# Side-chain edits in a minibinder against a cyanobacterial PAS domain protein

The starting design is a helical minibinder of 94 residues, and the modelling finds no convincing way to seat it on its target, a PAS domain-containing protein from Cyanophyceae.

Target sequence: MIINYLNQTISQANATGIVVVDNNRKMVSLNRKFIEMWGLPSQIVSEQDEKLALEFACSQVKNPNIFIKEIQEIYIYMELEIYDIIKLKDGRLFKRTSQPQYLKEKIVGRIWTFREINQWSIEPELDFIKNKMFLFPSLG

Starting design: GKMSREDRRELKRLIRELRRLVKAFVRDAQRRGEFSPEQEREVRAALEEVYDFLEEKLPPGDDKLVQLRSQIRLVLQDDDAADFRAQLLVSIAN

Folding the sequences together gives this model.
Amino acid sequence: MIINYLNQTISQANATGIVVVDNNRKMVSLNRKFIEMWGLPSQIVSEQDEKLALEFACSQVKNPNIFIKEIQEIYIYMELEIYDIIKLKDGRLFKRTSQPQYLKEKIVGRIWTFREINQWSIEPELDFIKNKMFLFPSLG
Amino acid sequence: GKMSREDRRELKRLIRELRRLVKAFVRDAQRRGEFSPEQEREVRAALEEVYDFLEEKLPPGDDKLVQLRSQIRLVLQDDDAADFRAQLLVSIAN
Repeated sequence: MIINYLNQTISQANATGIVVVDNNRKMVSLNRKFIEMWGLPSQIVSEQDEKLALEFACSQVKNPNIFIKEIQEIYIYMELEIYDIIKLKDGRLFKRTSQPQYLKEKIVGRIWTFREINQWSIEPELDFIKNKMFLFPSLG
Repeated sequence: GKMSREDRRELKRLIRELRRLVKAFVRDAQRRGEFSPEQEREVRAALEEVYDFLEEKLPPGDDKLVQLRSQIRLVLQDDDAADFRAQLLVSIAN
């Protein structure tokens, strides 16, 4: 309930698609932007079944095997974070992020965010990254 | 740790080399205004070395190394040079 409230508040302030999935693969919270970005049918939204939503999304992506592979890794490694670029068949680009959702330090689900990148340019990202030259965390 | 001391030393060496190559790749691309295919090939090879090492040596339950392997897999799965560069830059920004 608190998680649902926060997602609705964030989505109205940001143009970011957000969906929260619980440990039973149920989409327990999502915002209007997420529904709009993926064009989700109302039946899929009302059923809250992540598998149905993924099947629908896979029909829209250029490389569905790549799109799904990192989701399958999360079934094994629930603490994984994902940061990637999804290319859609219609030419749109989405930046996808995914992190585990914690409640009192327990993983209770997973948060997925999507932001459309309308004008992806490597040159501005190159300038940004040059100023943050630490690629990988210390091994210890 | 779960990895042997020798294996941790080798992984650190591989990571240092990868960092060096990526830093040079980004810096030189910034200076020239274009990416070097030779440096890109070197970065791919260094990523492959770390990935292969982790596939062989990674013990289950090391969340940082699992995260590292996952990010490298995402970068290496792109055959197109522009997609590789875009994914690499997103990965190092996060």

All structures and binding outcomes here are computed, not measured. Each mutant is built on and compared with the reference, the best design so far. Edited positions always belong to the binder.

1. D78->F replaces an acidic loop residue whose contacts cannot be assigned without a settled pose. It yields a binder predicted to grip the target far more firmly than the start does, and becomes the reference. F78 only grazes target I85 and K87, too little to explain so large a gain, though a ring may be easier than a carboxylate to shelter beside these strand residues.

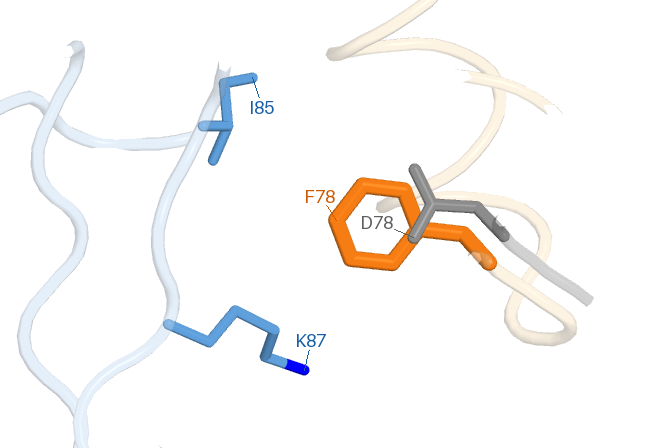
D78->F near target I85 and K87, with the old side chain gray, the new one orange and target residues blue. Throughout, dashed lines are the polar contacts of just the one model drawn; the description keeps to bonds found in a majority of the models.

2. L11->F/V66->F enlarges a helix 1 leucine resting on target L139 and a helix 3 valine resting on target Y77. Here the pair sharply lowers predicted binding and is dropped. The binder no longer docks convincingly. One or both rings may be too bulky, but their effects cannot be separated.

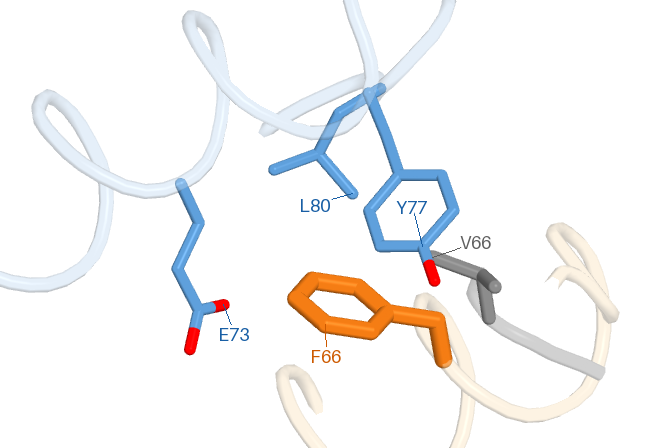
V66->F with target E73, Y77 and L80.

3. V66->R puts a long, charged side chain where valine meets target Y77. With it introduced, modelled affinity falls steeply, so valine stays. R66 reaches target Y77 and L80 and forms a salt bridge with E79, while binder S70 loses its packing against that leucine. The site probably prefers something compact and nonpolar, even over an added ion pair.

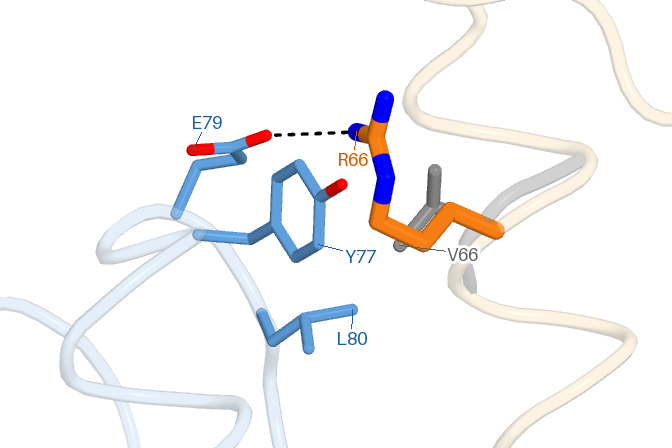
V66->R with target Y77, E79 and L80.

4. V26->I adds a carbon to a helix 1 residue lying against target M133. It renders the binder neither clearly more nor less potent in predicted binding, and is not kept. I26 just brushes target I129, and binder Q30 stops packing against target K130. The position seems to tolerate either branched side chain.

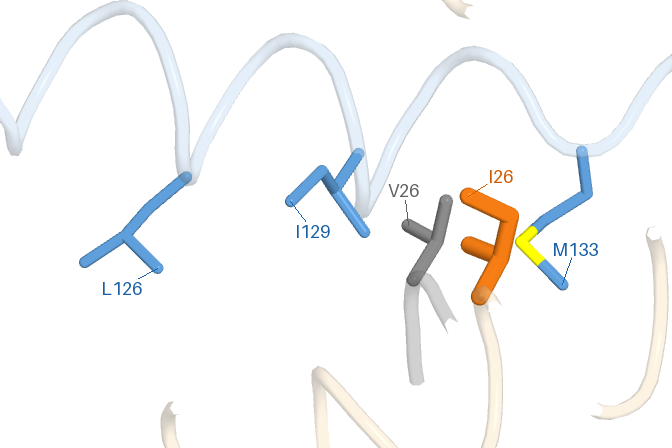
V26->I beside target L126, I129 and M133.

5. Q87->Y/L89->W alters helix 4, where Q87 hydrogen-bonds to the backbone of target Y83 and I85 and leans on D84, and L89 sits against target L126 and I129. Under these edits the interface is expected to become much weaker, and the reference stands. No reliable pose remains. Lost backbone bonds, crowding by tryptophan, or both could be responsible.

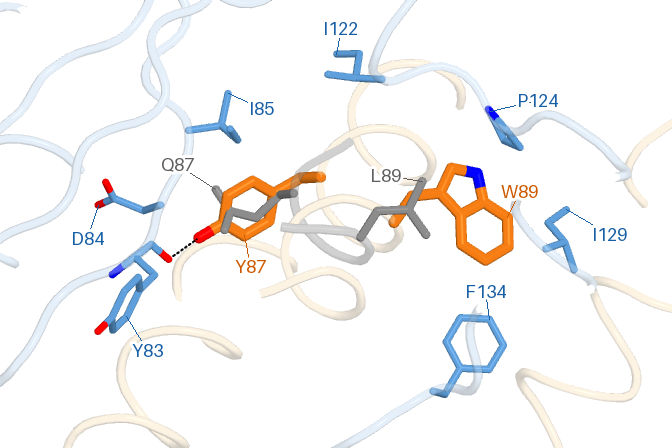
Q87->Y/L89->W with target Y83, D84, I85, I122, P124, I129 and F134.

6. Q87->M changes only the glutamine bonded to the target strand at Y83 and I85. In predicted binding it makes the binder far inferior to the reference, and is discarded. The complex is again undefined. Methionine is about as long as glutamine but has no amide, which suggests that the hydrogen bonds are what matter.

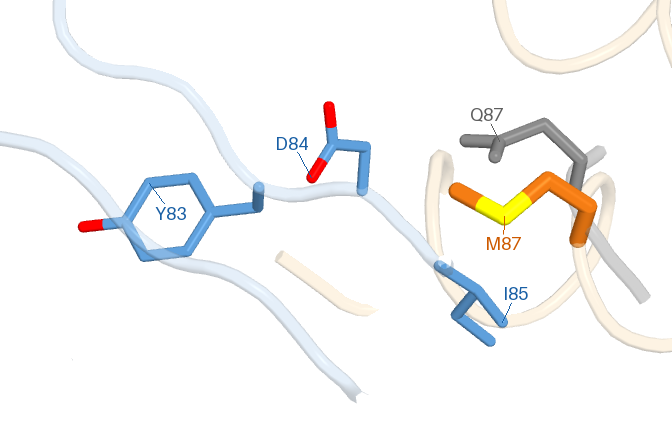
Q87->M beside target Y83, D84 and I85.

7. Q87->L/N94->W replaces that same glutamine along with the terminal asparagine, which rests on target Y83. This yields a binder computed to hold the target far less firmly, so neither edit is kept. It finds no dependable pose. Leucine also lacks an amide, which could suffice as a cause, and the tryptophan's share is unknown.

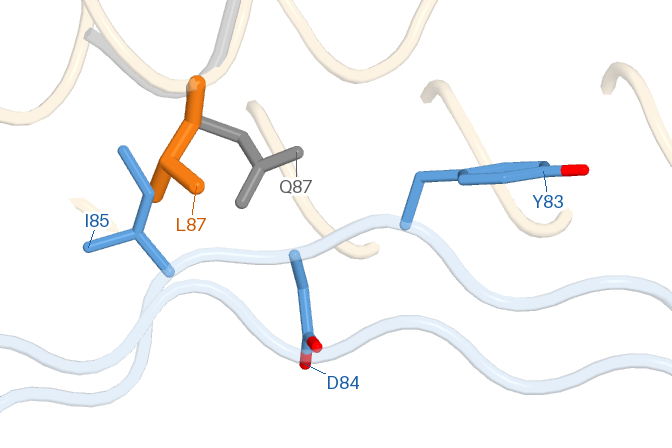
Q87->L, laid onto the earlier design's pose, with target Y83, D84 and I85.

8. S70->L/Q87->N swaps a helix 3 serine, which hydrogen-bonds to target E70 and touches L80, and shortens the strand-binding glutamine. Here the edits greatly lower modelled binding, and the reference is unchanged. The binder cannot be placed with confidence. Leucine has no hydroxyl to offer, and asparagine may not reach the strand, so either could be at fault.

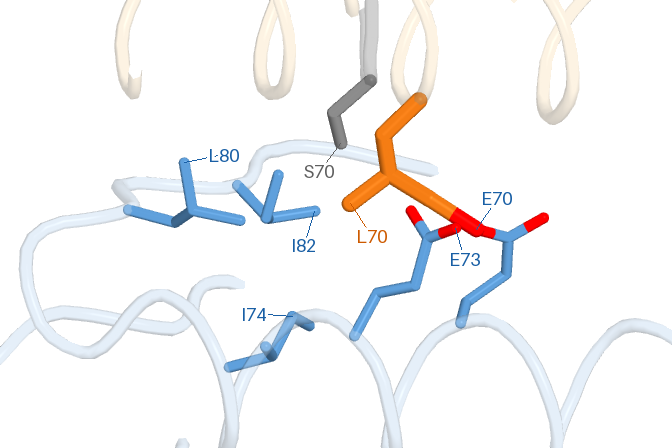
S70->L among target E70, E73, I74, L80 and I82.

9. I15->F/L18->F puts rings on helix 1, where I15 contacts target L139 and L18 contacts target F136. With both introduced, predicted affinity falls a long way, and they are set aside. No trustworthy pose emerges. Perhaps the target's hydrophobic tail already fits closely against this helix, leaving no room for one or both rings.

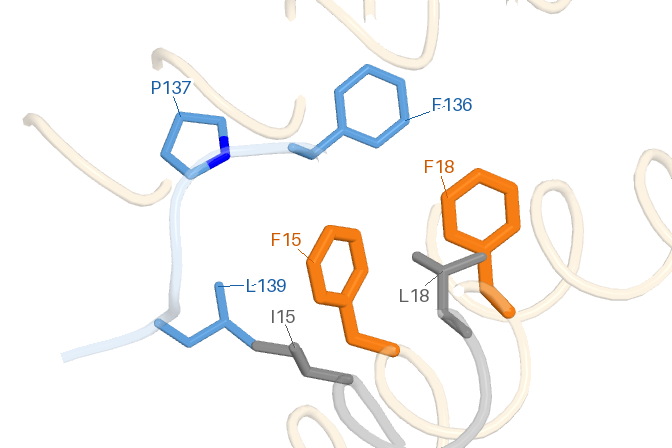
I15->F/L18->F with target F136, P137 and L139.

10. D63->L removes a helix 3 carboxylate lying close to the like charge of target E79. It renders the binder more potent in the prediction, and this mutant becomes the reference. L63 lies against target Y77 and E79. Binder V66 and I92 gain contacts with target L80 and L135 respectively, and binder Q77 hydrogen-bonds to target N63, although binder S70 leaves target L80. Trading repulsion for nonpolar packing is the likely benefit.

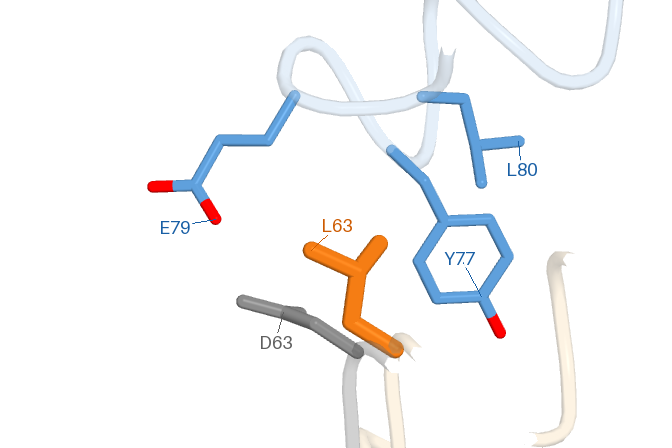
D63->L beside target Y77, E79 and L80.

11. E34->R/S91->Q reverses a loop charge that has no lasting target contact and lengthens a helix 4 serine that hardly reaches target Y83. Under these edits the modelled interface becomes stronger, and both pass into the reference. Q91 hydrogen-bonds to the backbone of target Y83, while binder Q87 gives up its own bond there. Among other shifts, binder L68 meets target L139 and binder Q71 bonds to target S138. R34 still has no regular partner, but may complement the target's acidic surface from a distance, so neither edit can take sole credit.

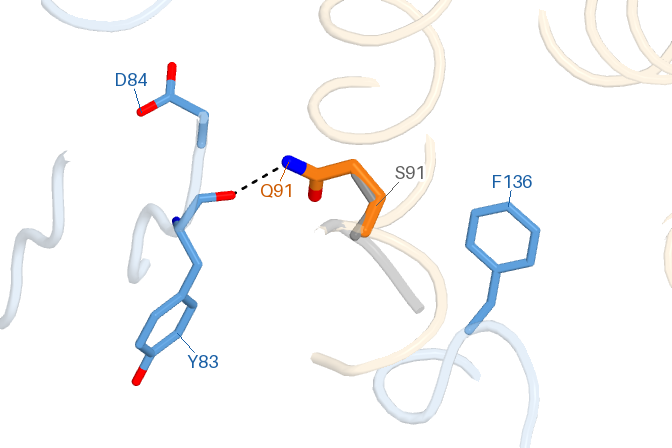
S91->Q with target Y83, D84 and F136.

12. Q87->N/N94->H shortens the glutamine, now lying on target D84 and bonded to the I85 backbone, and replaces the asparagine on target Y83. For predicted binding, this makes the mutant far inferior to the reference, and it is dropped. H94 keeps the tyrosine contact, whereas N87 merely skims the strand without bonding. Insufficient reach is a plausible cause, though the histidine may contribute.

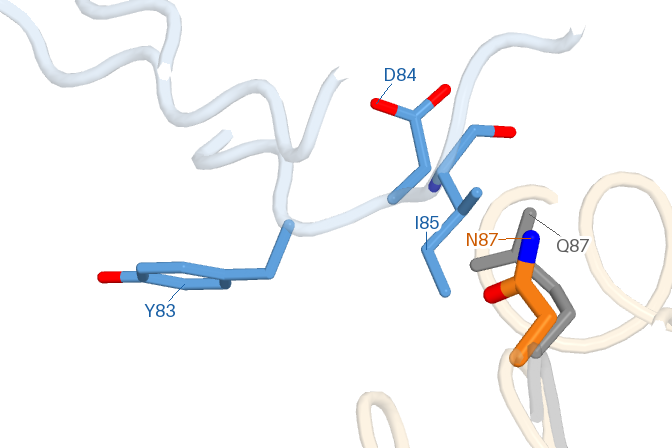
Q87->N beside target Y83, D84 and I85.

13. A86->V enlarges a helix 4 alanine nestled against target I122. It yields a binder expected to grip less firmly, so alanine stays. V86 loses that contact and scarcely touches target I85, while binder V90 comes off target Y83 and binder K23 off target L135. The added bulk probably disturbs how the helix sits.

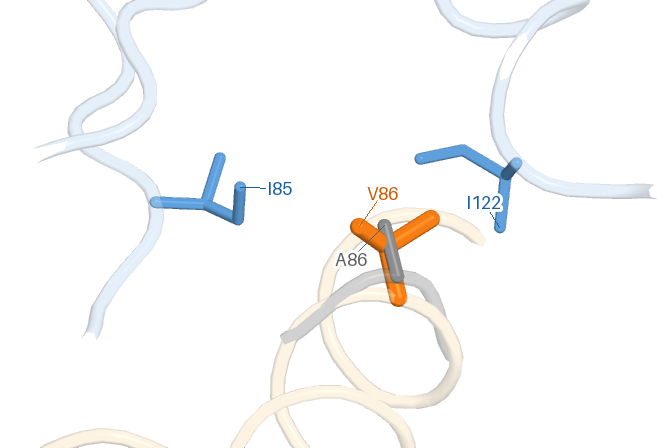
A86->V with target I85 and I122.

14. A93->Q lengthens a residue at the end of helix 4 that rests on target F128. Here the edit keeps computed binding about steady and is not adopted. Q93 retains the contact, although binder V66 loses target L80 and binder Q71 its bond to target S138. There appears to be room for a longer side chain, but little to gain.

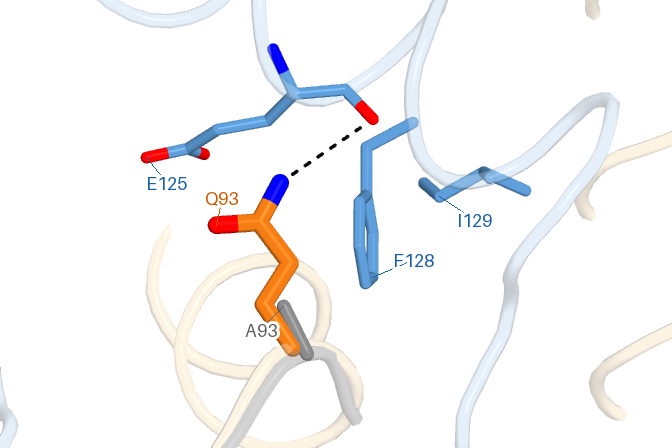
A93->Q near target E125, F128 and I129.

15. F78->H makes the loop ring, by now settled against target K87, smaller and more polar. With histidine introduced, predicted affinity drops heavily, and phenylalanine is retained. H78 leaves the lysine and only brushes target I66, while binder R73 and Q77 lose packing against target I66 and N63 respectively. Since aspartate also fares poorly, this spot seems to want a hydrophobic group.

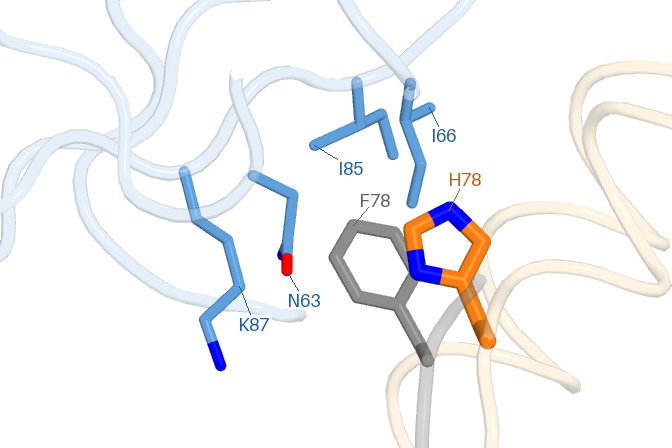
F78->H with target N63, I66, I85 and K87.

16. L63->F/A86->F replaces the leucine on target Y77 and E79 and the alanine on target I122. The pair renders the binder far less potent as modelled, and is not carried forward. F63 meets target E79 and L80, and F86 meets target I85, I117 and E125, but binder R19, L68 and Q71 lose contacts with the target's tail. Bulk at position 86 may again shift the binder, although the two edits cannot be disentangled.

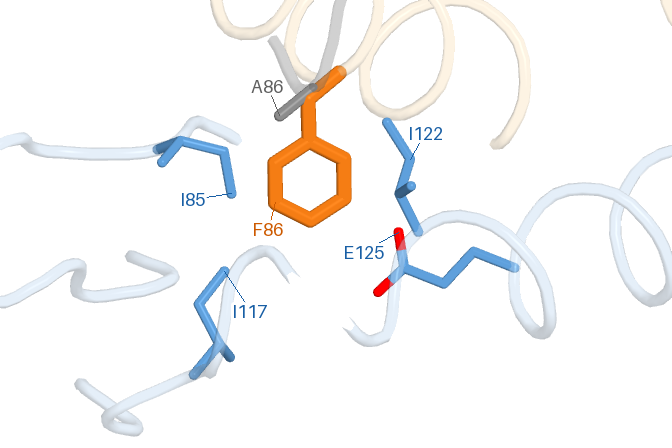
A86->F among target I85, I117, I122 and E125.

17. L89->M gives a more flexible chain to the helix 4 position touching target I129. Under this edit the interface is predicted to become neither notably stronger nor weaker, so leucine remains. M89 spans target L126 and I129, while contacts with the target's tail are both gained and lost. Either medium-sized hydrophobic residue apparently serves.

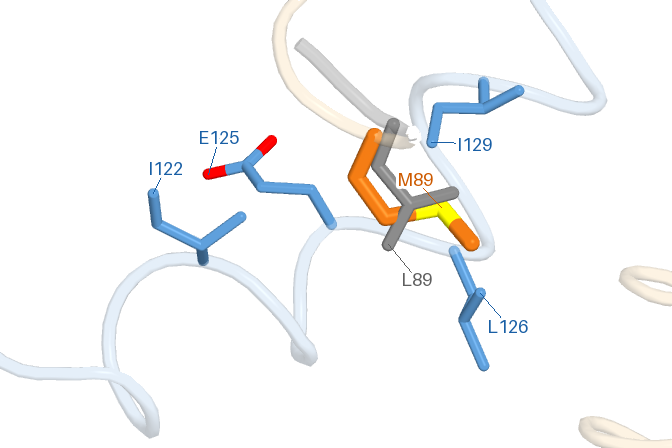
L89->M with target I122, E125, L126 and I129.

18. Q77->E turns a helix 3 amide lying against target N63 and I66 into an acid. In modelled binding it leaves the mutant far inferior to the reference, and is rejected. E77 keeps only target I66, and binder L63, R73 and F78 lose packing against target Y77, I66 and K87 respectively. The shape hardly changes, so the cost probably comes from partly burying a charge.

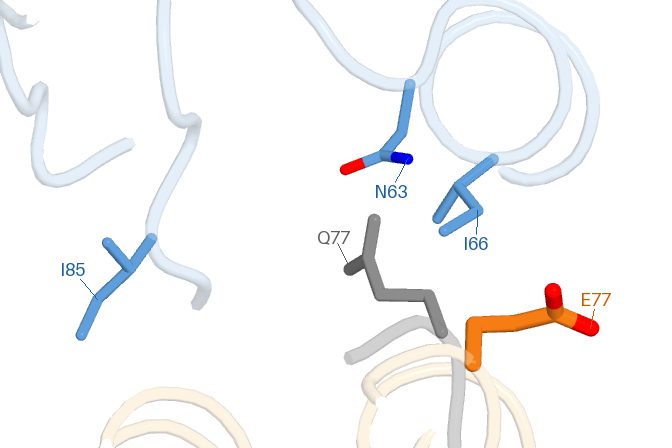
Q77->E beside target N63, I66 and I85.

19. R27->E/K64->T removes positive charges at the rim, where R27 in helix 1 grazes target M133 and K64 in helix 3 grazes target S138, L139 and G140. This yields a binder predicted to grip far less firmly, and the reference stands. E27 has no persistent partner, T64 rests on target P137, and binder R19 and K23 lose contacts with target L135. Such light original contacts explain the loss poorly, though a more negative binder may suit this acidic site less well.

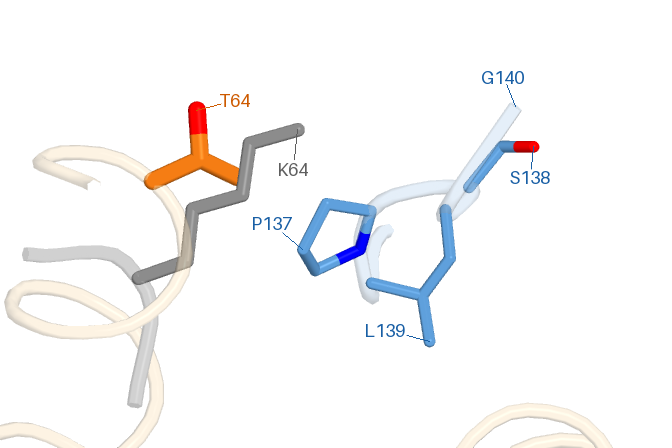
K64->T with target P137, S138, L139 and G140.

The best design overall is mutant 11, which carries E34->R/D63->L/D78->F/S91->Q. It has a confidently modelled interface and is predicted to bind far better than the start.

Final design: GKMSREDRRELKRLIRELRRLVKAFVRDAQRRGRFSPEQEREVRAALEEVYDFLEEKLPPGDLKLVQLRSQIRLVLQFDDAADFRAQLLVQIAN

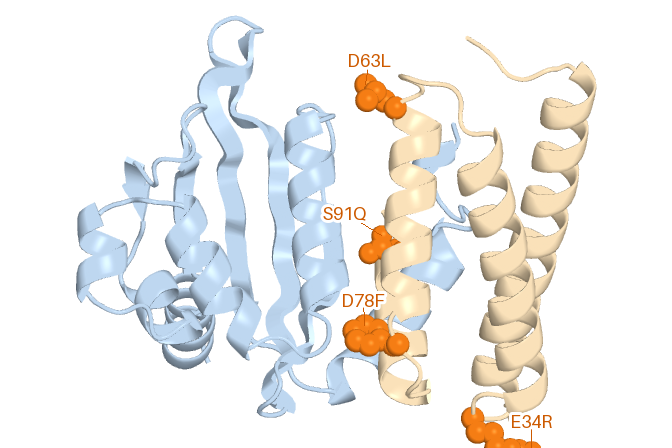
The whole final complex, with the target pale blue, the binder pale orange and the side chains that differ from the start as orange spheres.

The predictions favor a binder that lays helix 4 along the target strand from Y83 to K87. Glutamines at binder positions 87 and 91 reach its backbone, and every mutant lacking Q87 does far worse. Nearby, the binder does best with a small alanine at 86 and a hydrophobic ring at 78, while its D83 pairs with target K87.

On helix 3, the favored residues are leucine at 63 and compact valine at 66, both against target Y77, and neutral glutamine at 77. Binder R69, S70 and R73 supply polar partners for target E70 and E73. The target's hydrophobic stretch from L126 to L139 is met largely by aliphatic side chains at binder positions 15, 18, 22, 68, 89 and 92, and modest substitutions are tolerated at 26, 89 and 93.

The predictions disfavor acids at binder positions 63, 77 and 78, extra bulk at 66 and 86 and, on the evidence of combined edits only, added rings on helix 1 or the loss of positive charge at the rim.